# A nanobody against a phage DUF7352 protein

A surface of strands and loops that mixes hydrophobic, polar and charged groups poses an awkward problem: a binder must cover the greasy parts without depriving the polar ones of partners. Here that surface belongs to a DUF7352 domain-containing protein from Caudoviricetes. All structures and binding effects below are computed, not observed.

Target sequence: MKIYRFPLKITDYQEISLSPSYQIISAAPSRDSYLRPSGYPGGNVRVQGIDLWAKVDNTDVPVETRLGVYLVGTGNPWPTKGKGGAYIPLNFIDTCVMENGLVWHVHVGPLLNPMIEGLGEA

Starting nanobody: DVQLQESGGGSVQAGGSLTLSCTASGLDSGLYSMGWYRQAPGKERELIATITYDGKTGYKDSVQGRFIITRDNTGDNTKSTVTLQMNRLKPEDTAVYYCNTRMSVRGDDTWGQGTRVTVSS

Here is the predicted structure of the unmutated complex.
């Protein structure tokens, strides 16, 4: 068993791939940052990420699983399956207070099919 | 709260078959991966079979071709049934078998009592 870092971007929903036997430990603001388009042509802005930490068992099962990761901002509505859809059941991991003062509540939950299902607003 | 209940264990002679069942309640829409684990006496619990949310399966080499995991996500979003068909059983398959989701969170790693499988020579 080893501890792995899974770097997260600041977005409402994303997926990570990992060994099918794991335990999520925590999430914390990252010491790393990444580039995101600024909205201007050719421009980028550097954004602090979040690290998700997990214990991963060594296993002989030769398949990886995917896990949905949800960042919920303080005061934002709970995510739904599409506009007006059912609330998505999530498992809380940690609250991250970022250097820019924003606060993200990190959860894990079910996978969404981005072609059919998206996050909705209540 | 997800609740898991394993069943279907028993004693069989080598070469026999058993079908294990796992009923998971408290799930929404069945978008979770499920796994079968086993723990033999004096050994650590190990993953032996998994089925992803979209139906892909994976197996430990020692059970590949003998065990088949299947999933039934019915229209009732509060329940999911996952089965493990175990064929050509060997004495080394003797263990307590557990099912679990792939969503283990911060020290909340709850296991059921499992279902015992004994394979005699």
């Amino acid at each position: 068993m080893k501890i792995y870092r899974f770097p997260l971007k600041i977005t409402d929903y994303q997926e990570i791939s990992l060994s099918p036997s794991y335990q999520i430990i925590s999430a914390a603001p990252s010491r790393d940052s990444y580039l995101r388009p600024s909205g201007y042509p050719g421009g980028n802005v550097r954004v602090q990420g979040i690290d998700l930490w997990a214990k991963v068992d060594n296993t002989d099962v030769p398949v990886e699983t995917r896990l949905g990761v949800y960042l919920v901002g303080t005061g934002n509505p709970w995510p739904t399956k599409g506009k007006g859809g059912a609330y998505i059941p999530l498992n809380f991991i940690d609250t991250c207070v970022m250097e820019n003062g924003l606060v993200w509540h990190v959860h894990v939950g079910p996978l969404l099919n981005p072609m059919i299902e998206g996050l909705g607003e209540a | 709260d997800v609740q898991l209940q394993e069943s279907g264990g028993g004693s069989v002679q080598a070469g026999g078959s058993l079908t294990l069942s796992c009923t998971a309640s408290g799930l929404d829409s069945g978008l979770y991966s499920m796994g079968w684990y086993r723990q033999a006496p004096g050994k650590e619990r190990e993953l032996i079979a998994t089925i992803t949310y979209d139906g892909k399966t994976g197996y430990k080499d020692s059970v590949q071709g003998r065990f088949i995991i299947t999933r039934d996500n019915t229209g009732d979003n509060t329940k999911s049934t996952v089965t493990l068909q175990m064929n050509r059983l060997k004495p080394e398959d003797t263990a307590v078998y557990y099912c679990n989701t792939r969503m283990s969170v911060r020290g909340d790693d709850t296991w059921g009592q499992g279902t015992r499988v004994t394979v005699s020579s």

Numbering is sequential along each chain, with no antibody scheme. Each step modifies the current lead, initially this nanobody.

## CDR3, CDR1 and the flank of CDR2

Step 1 is Arg106Met in CDR3, where the arginine forms a salt bridge with target Asp94 and hydrogen-bonds to the backbone of target Ile93. Predicted binding suffers. No reliable pose emerges, plausibly because methionine can supply neither interaction.

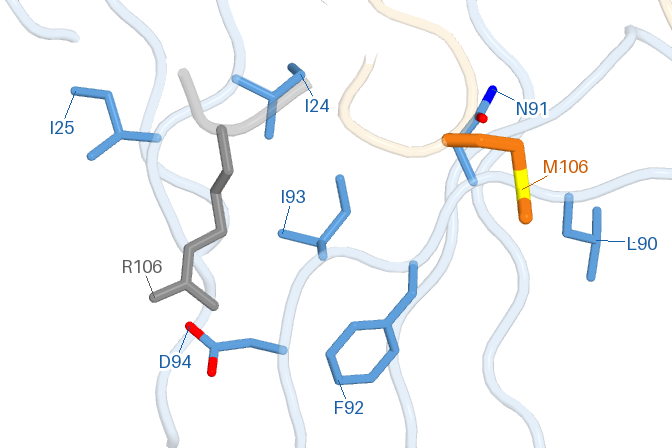
Arg106Met overlaid on the earlier pose, with the old side chain gray, the new one orange, and target residues including Ile93 and Asp94 blue. The close-ups each come from a single predicted structure, whose polar contacts are dashed; the discussion ignores those that don't recur across predictions.

Step 2, Leu31Lys, replaces a CDR1 leucine resting on target Pro110. With lysine in place, the binder is expected to underperform the current lead. Its placement is uncertain; a charge may be unwelcome at this nonpolar contact.

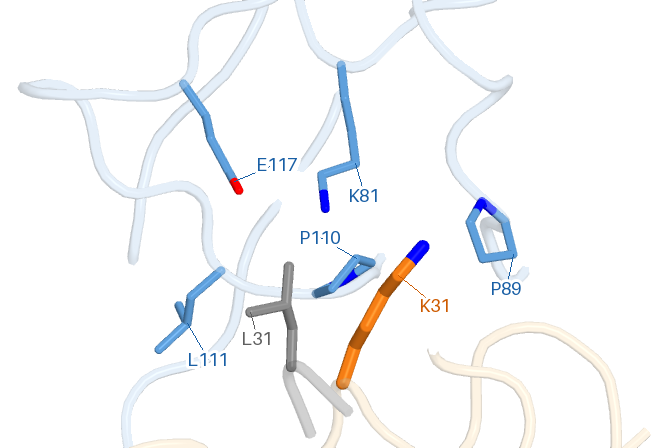
Leu31Lys overlaid on the earlier pose, near target Pro110 and Leu111.

Step 3, Tyr32Phe, removes the hydroxyl from a CDR1 residue that grazes target Gly109. The swap is predicted to leave binding about the same, and is not kept. Phenylalanine meets target Leu67 and Asn91 while binder Val105 leaves that asparagine, so the changes may cancel.

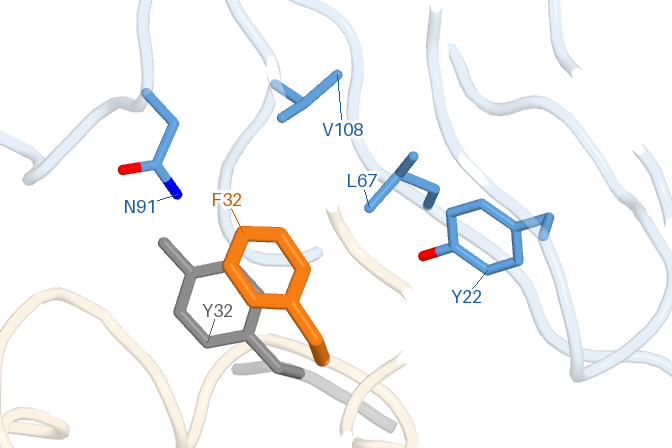
Tyr32Phe near target Leu67 and Asn91, with the old binder overlaid on the new pose.

Step 4 pairs Ser29Thr in CDR1 with Arg102Glu in CDR3. The serine has no consistent target partner, and the arginine lies against target Ser21. Together the swaps hinder modelled binding. No pose is dependable, and although I suspect the charge reversal, the effects cannot be separated.

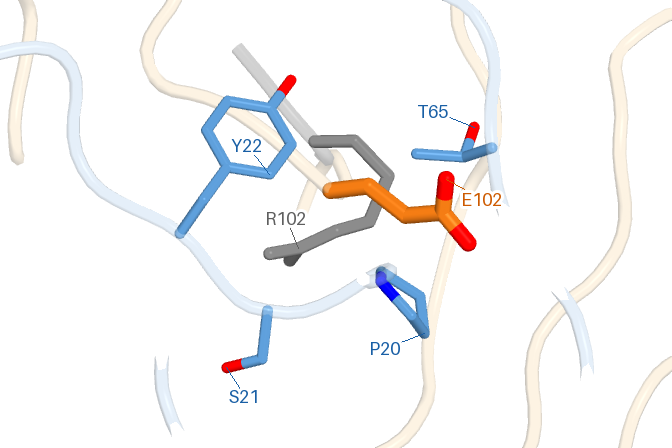
Arg102Glu overlaid on the earlier pose, near target Ser21 and Tyr22.

Step 5 is Val105Asn, at a CDR3 valine nestled against target Asn91 and Ile93. Computed binding weakens. The complex is unresolved, perhaps because a polar amide is a poor partner for isoleucine.

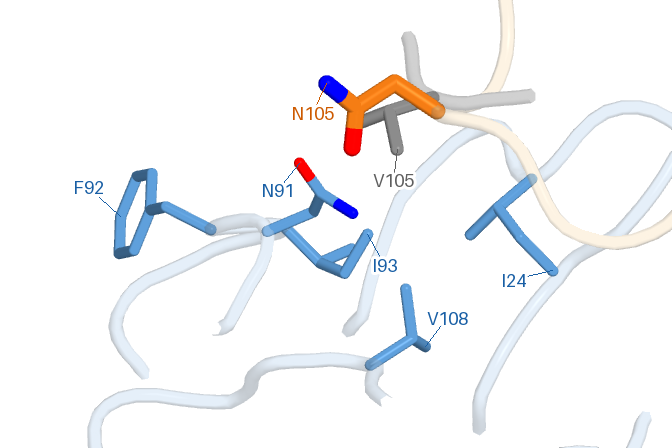
Val105Asn overlaid on the earlier pose, near target Asn91 and Ile93.

Step 6, Arg102Lys, changes only the arginine beside target Ser21. With this swap, the binder is predicted to trail the current lead. It finds no convincing pose, suggesting that positive charge cannot substitute for arginine's reach or flat guanidinium group.

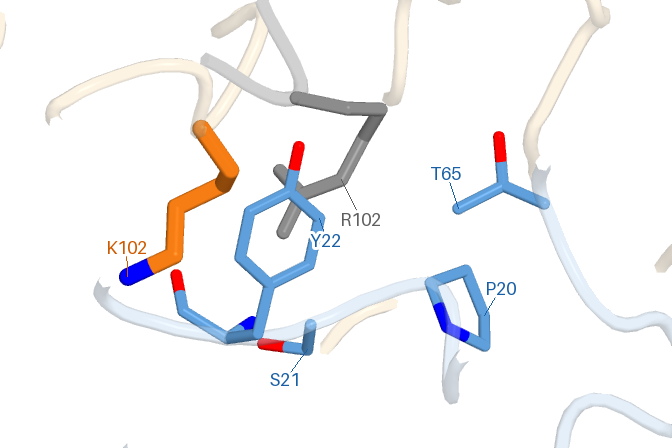
Arg102Lys overlaid on the earlier pose, near target Pro20 and Ser21.

Step 7 combines Gly58Ile and Arg106Asn. The CDR2 glycine skims target Val61 and Val63, while the arginine holds target Ile93 and Asp94. The pair is predicted to make a poorer binder, with no settled placement. Losing the salt bridge or adding bulk could be responsible, and the starting design remains the lead.

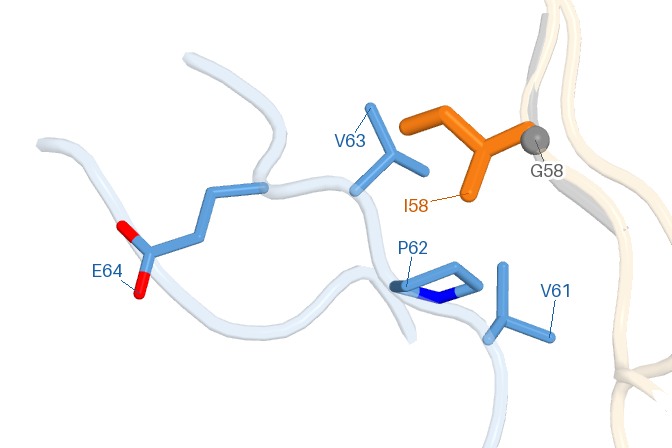
Gly58Ile overlaid on the earlier pose, near target Val61 and Val63.

## CDR3 at the strand edge

Step 8 is Ser104Val. The serine sits against target Gln23 and shares a backbone hydrogen bond with target Ile24. This swap greatly helps predicted binding, and the variant becomes the current lead. Valine keeps that bond and reaches target Leu67; its branched, nonpolar side chain probably favors strand geometry while burying hydrophobic surface.

Elsewhere, binder Tyr53 gains contacts with target Leu67 and the Arg66 backbone, and binder Asp54 replaces Ser33 in bonding to target Thr65. Binder Leu31 and Tyr37 lose their respective interactions with target Pro110 and Ser21.

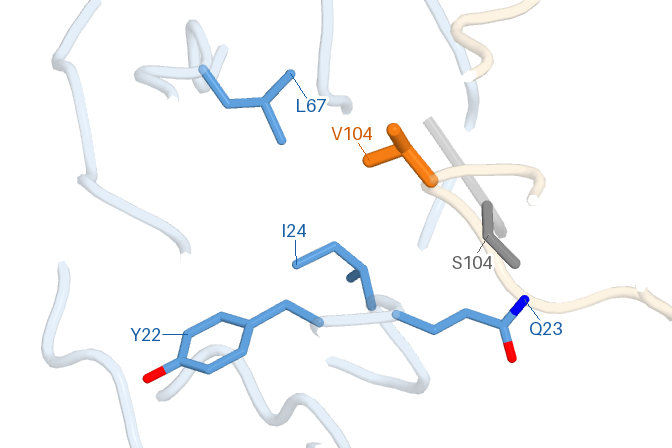
Ser104Val beside target Tyr22, Gln23, Ile24 and Leu67.

## CDR2 along the loop and adjoining strand

Step 9 joins Lys56Tyr with Gly58Ser. The lysine lightly brushes target Val63 through Arg66, and the glycine target Val61 through Val63. Modelled binding suffers badly. Without a trustworthy pose, contacts cannot assign the loss to either swap.

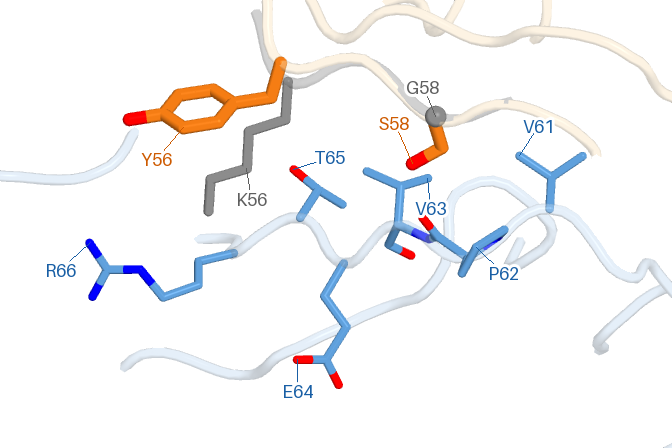
Lys56Tyr and Gly58Ser overlaid on the earlier pose, along target Val61 through Arg66.

Step 10, Tyr59Asn, shrinks a residue in glancing contact with target Asp60, Val61 and Pro62. With asparagine there, the binder is predicted to fall far below the current lead. Those light contacts persist and do not explain it. Farther away, some contacts return, but binder Val104 loses its backbone bond to target Ile24, and binder Arg102 a salt bridge to target Asp57. The ring may help position the binder indirectly.

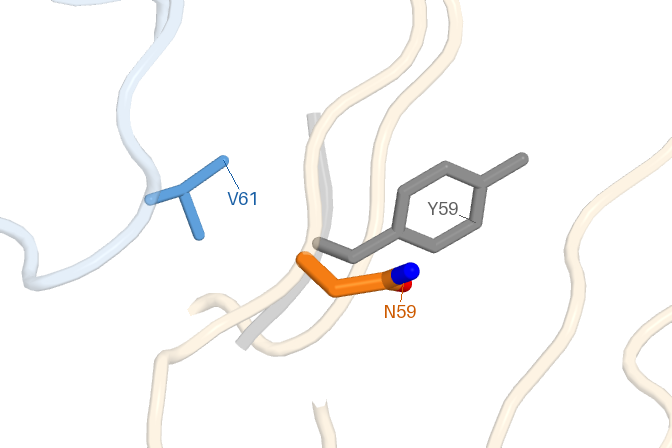
Tyr59Asn beside target Val61.

Step 11 combines Thr52Asn with Lys56Tyr. The threonine leans on target Thr65, within the stretch the lysine brushes. The pair is predicted to make a far better binder, and both swaps enter the current lead.

Binder Asn52 hydrogen-bonds to target Tyr22, Thr65 and the Arg66 backbone, while binder Tyr56 covers that threonine. Binder Leu31 engages target Asn91, although binder Tyr53 and Asp54 lose their recently gained hydrogen bonds. An amide that both donates and accepts bonds seems well suited here, but neither swap earns sole credit.

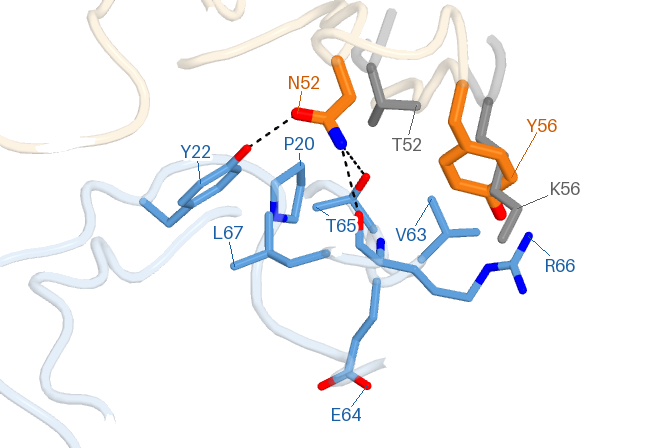
Thr52Asn and Lys56Tyr beside target Tyr22, Thr65 and Arg66.

Step 12, Tyr56Arg, replaces the ring covering target Thr65. The swap strongly hinders computed binding. The new arginine lies against target Arg66, where like charges presumably repel, and binder Leu31 lets go of target Asn91 and Val108.

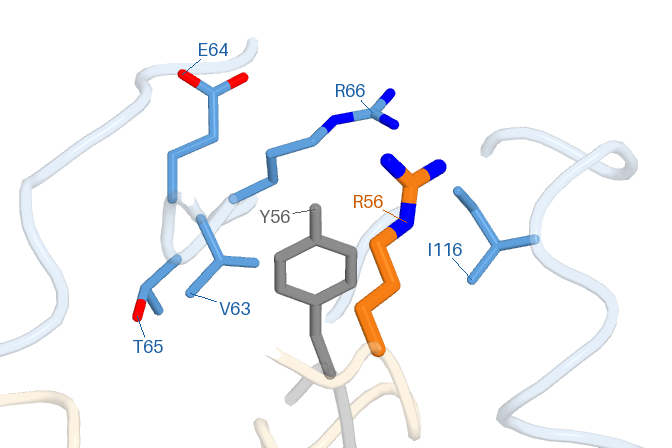
Tyr56Arg beside target Thr65 and Arg66.

## The nonpolar patches

Step 13 is Val104Ala. In the current lead, this valine fits against target Tyr22, Ile24 and Val108 and retains its backbone bond. Predicted binding drops sharply, and no pose is secure. Alanine, like the original serine, is probably too small to fill the space.

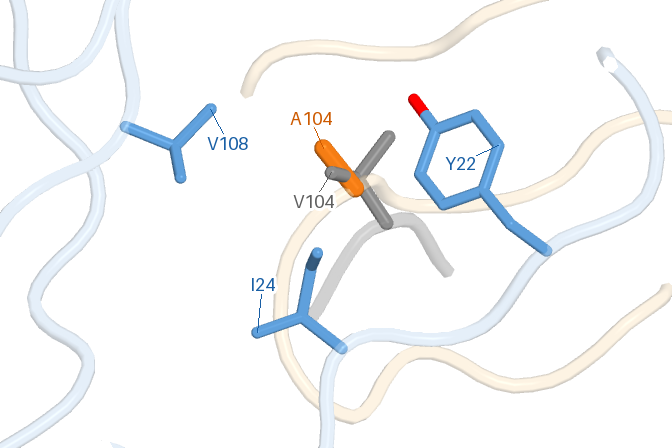
Val104Ala beside target Tyr22, Ile24 and Val108.

Step 14 makes Leu31Ile and Tyr56Val. The leucine contacts target Val108 and Asn91, bonding to the latter through its backbone, and the tyrosine covers target Thr65. With both swaps, the binder is expected to underperform the current lead by a wide margin. Its placement is unclear; branching near the backbone could fit poorly at either site.

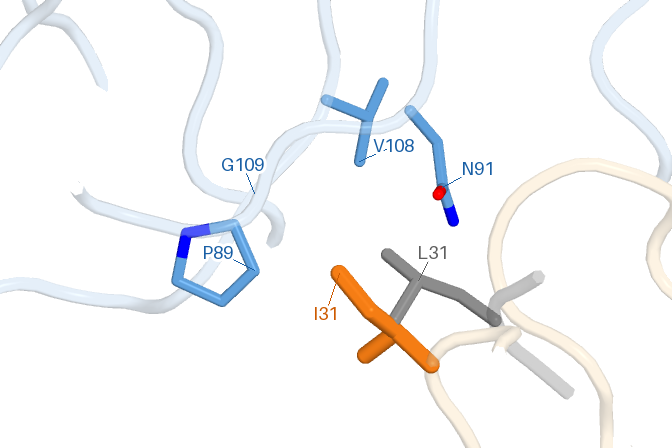
Leu31Ile beside target Asn91 and Val108.

Step 15 tries Gly58Ile alone, at the glycine skimming target Val61 and Val63. The prediction is a much poorer binder. Isoleucine presses on target Pro20, Val63, Glu64 and Thr65, but binder Asn52 loses its packing with that threonine, and binder Leu31 its bond to target Asn91. The bulk may wedge the partners out of alignment.

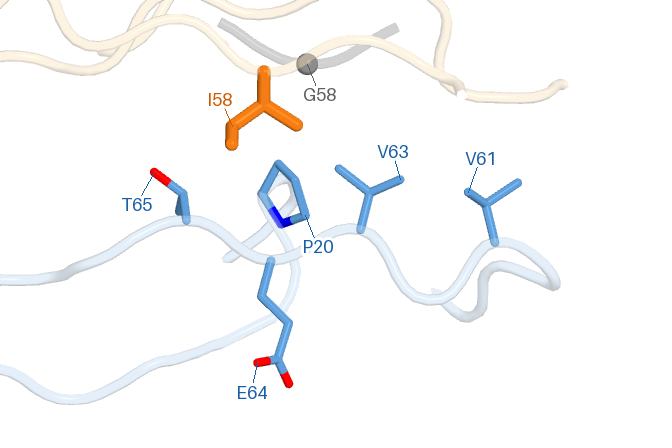
Gly58Ile beside target Pro20, Val63, Glu64 and Thr65.

## CDR3 beside the polar residues

Step 16 is Arg102Tyr. The arginine now hydrogen-bonds to target Ser21, rests on target Gln23 and pairs with target Asp57. The swap severely hinders modelled binding, leaving no reliable pose. As with lysine, the likely reason is that the replacement lacks arginine's combination of charge, reach and bonding geometry.

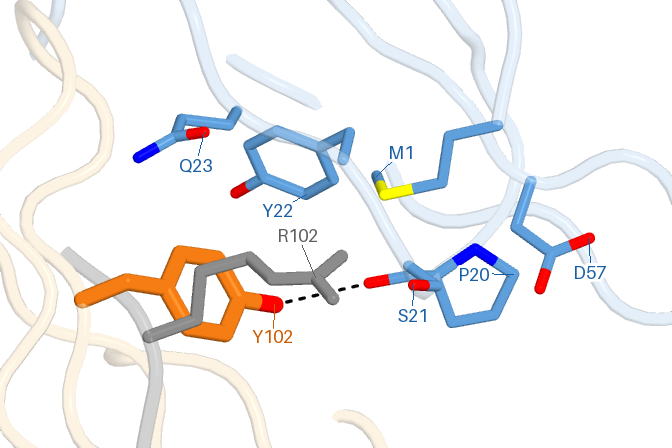
Arg102Tyr beside target Ser21, Gln23 and Asp57.

Step 17, Met103Arg, changes a residue whose backbone hydrogen-bonds to target Gln23. Predicted binding improves, and the swap is kept. The bond persists and binder Val105 regains target Asn91, but the new side chain has no clear partner to explain the gain.

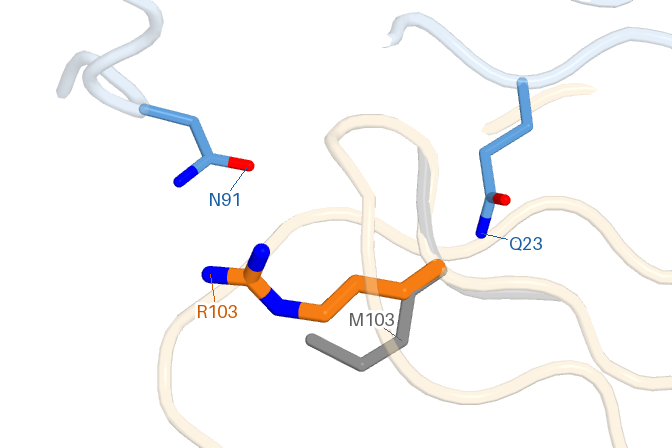
Met103Arg beside target Gln23 and Asn91.

## The whole interface

The best design overall carries Thr52Asn, Lys56Tyr, Met103Arg and Ser104Val. It is predicted to bind far better than the start, with a confidently modelled interface.

Final nanobody: DVQLQESGGGSVQAGGSLTLSCTASGLDSGLYSMGWYRQAPGKERELIATINYDGYTGYKDSVQGRFIITRDNTGDNTKSTVTLQMNRLKPEDTAVYYCNTRRVVRGDDTWGQGTRVTVSS

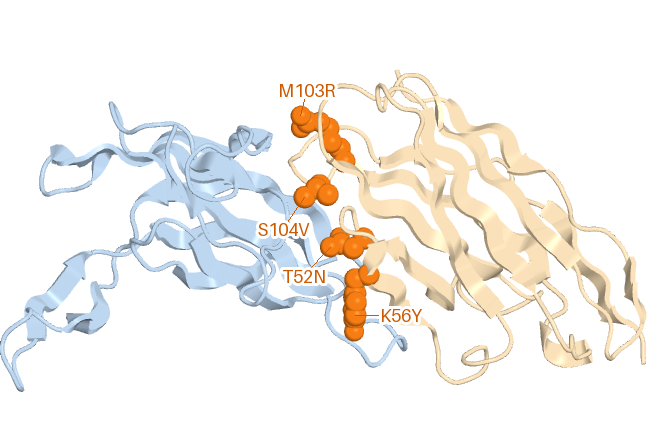
The final complex, with the target pale blue, the binder pale orange and side chains that differ from the start as orange spheres.

The predictions favor a CDR3 that pairs its backbone with target Ile24 and offers compact hydrophobic side chains: Val104 against target Tyr22 and Val108, and Val105 against target Ile93. They prefer arginine at binder positions 102 and 106, which finish with hydrogen bonds rather than salt bridges, and at 103 for less obvious reasons. In CDR2 they favor the Asn52 amide together with the Tyr56 ring around target Thr65, while retaining small Gly58 and aromatic Tyr59. In CDR1, leucine suits position 31, beside target Asn91 and Val108.

On the binder, the predictions argue against positive charge at 31 or 56, bulk at 58, a smaller side chain at 104, a polar one at 105, and replacing Arg102, even with lysine.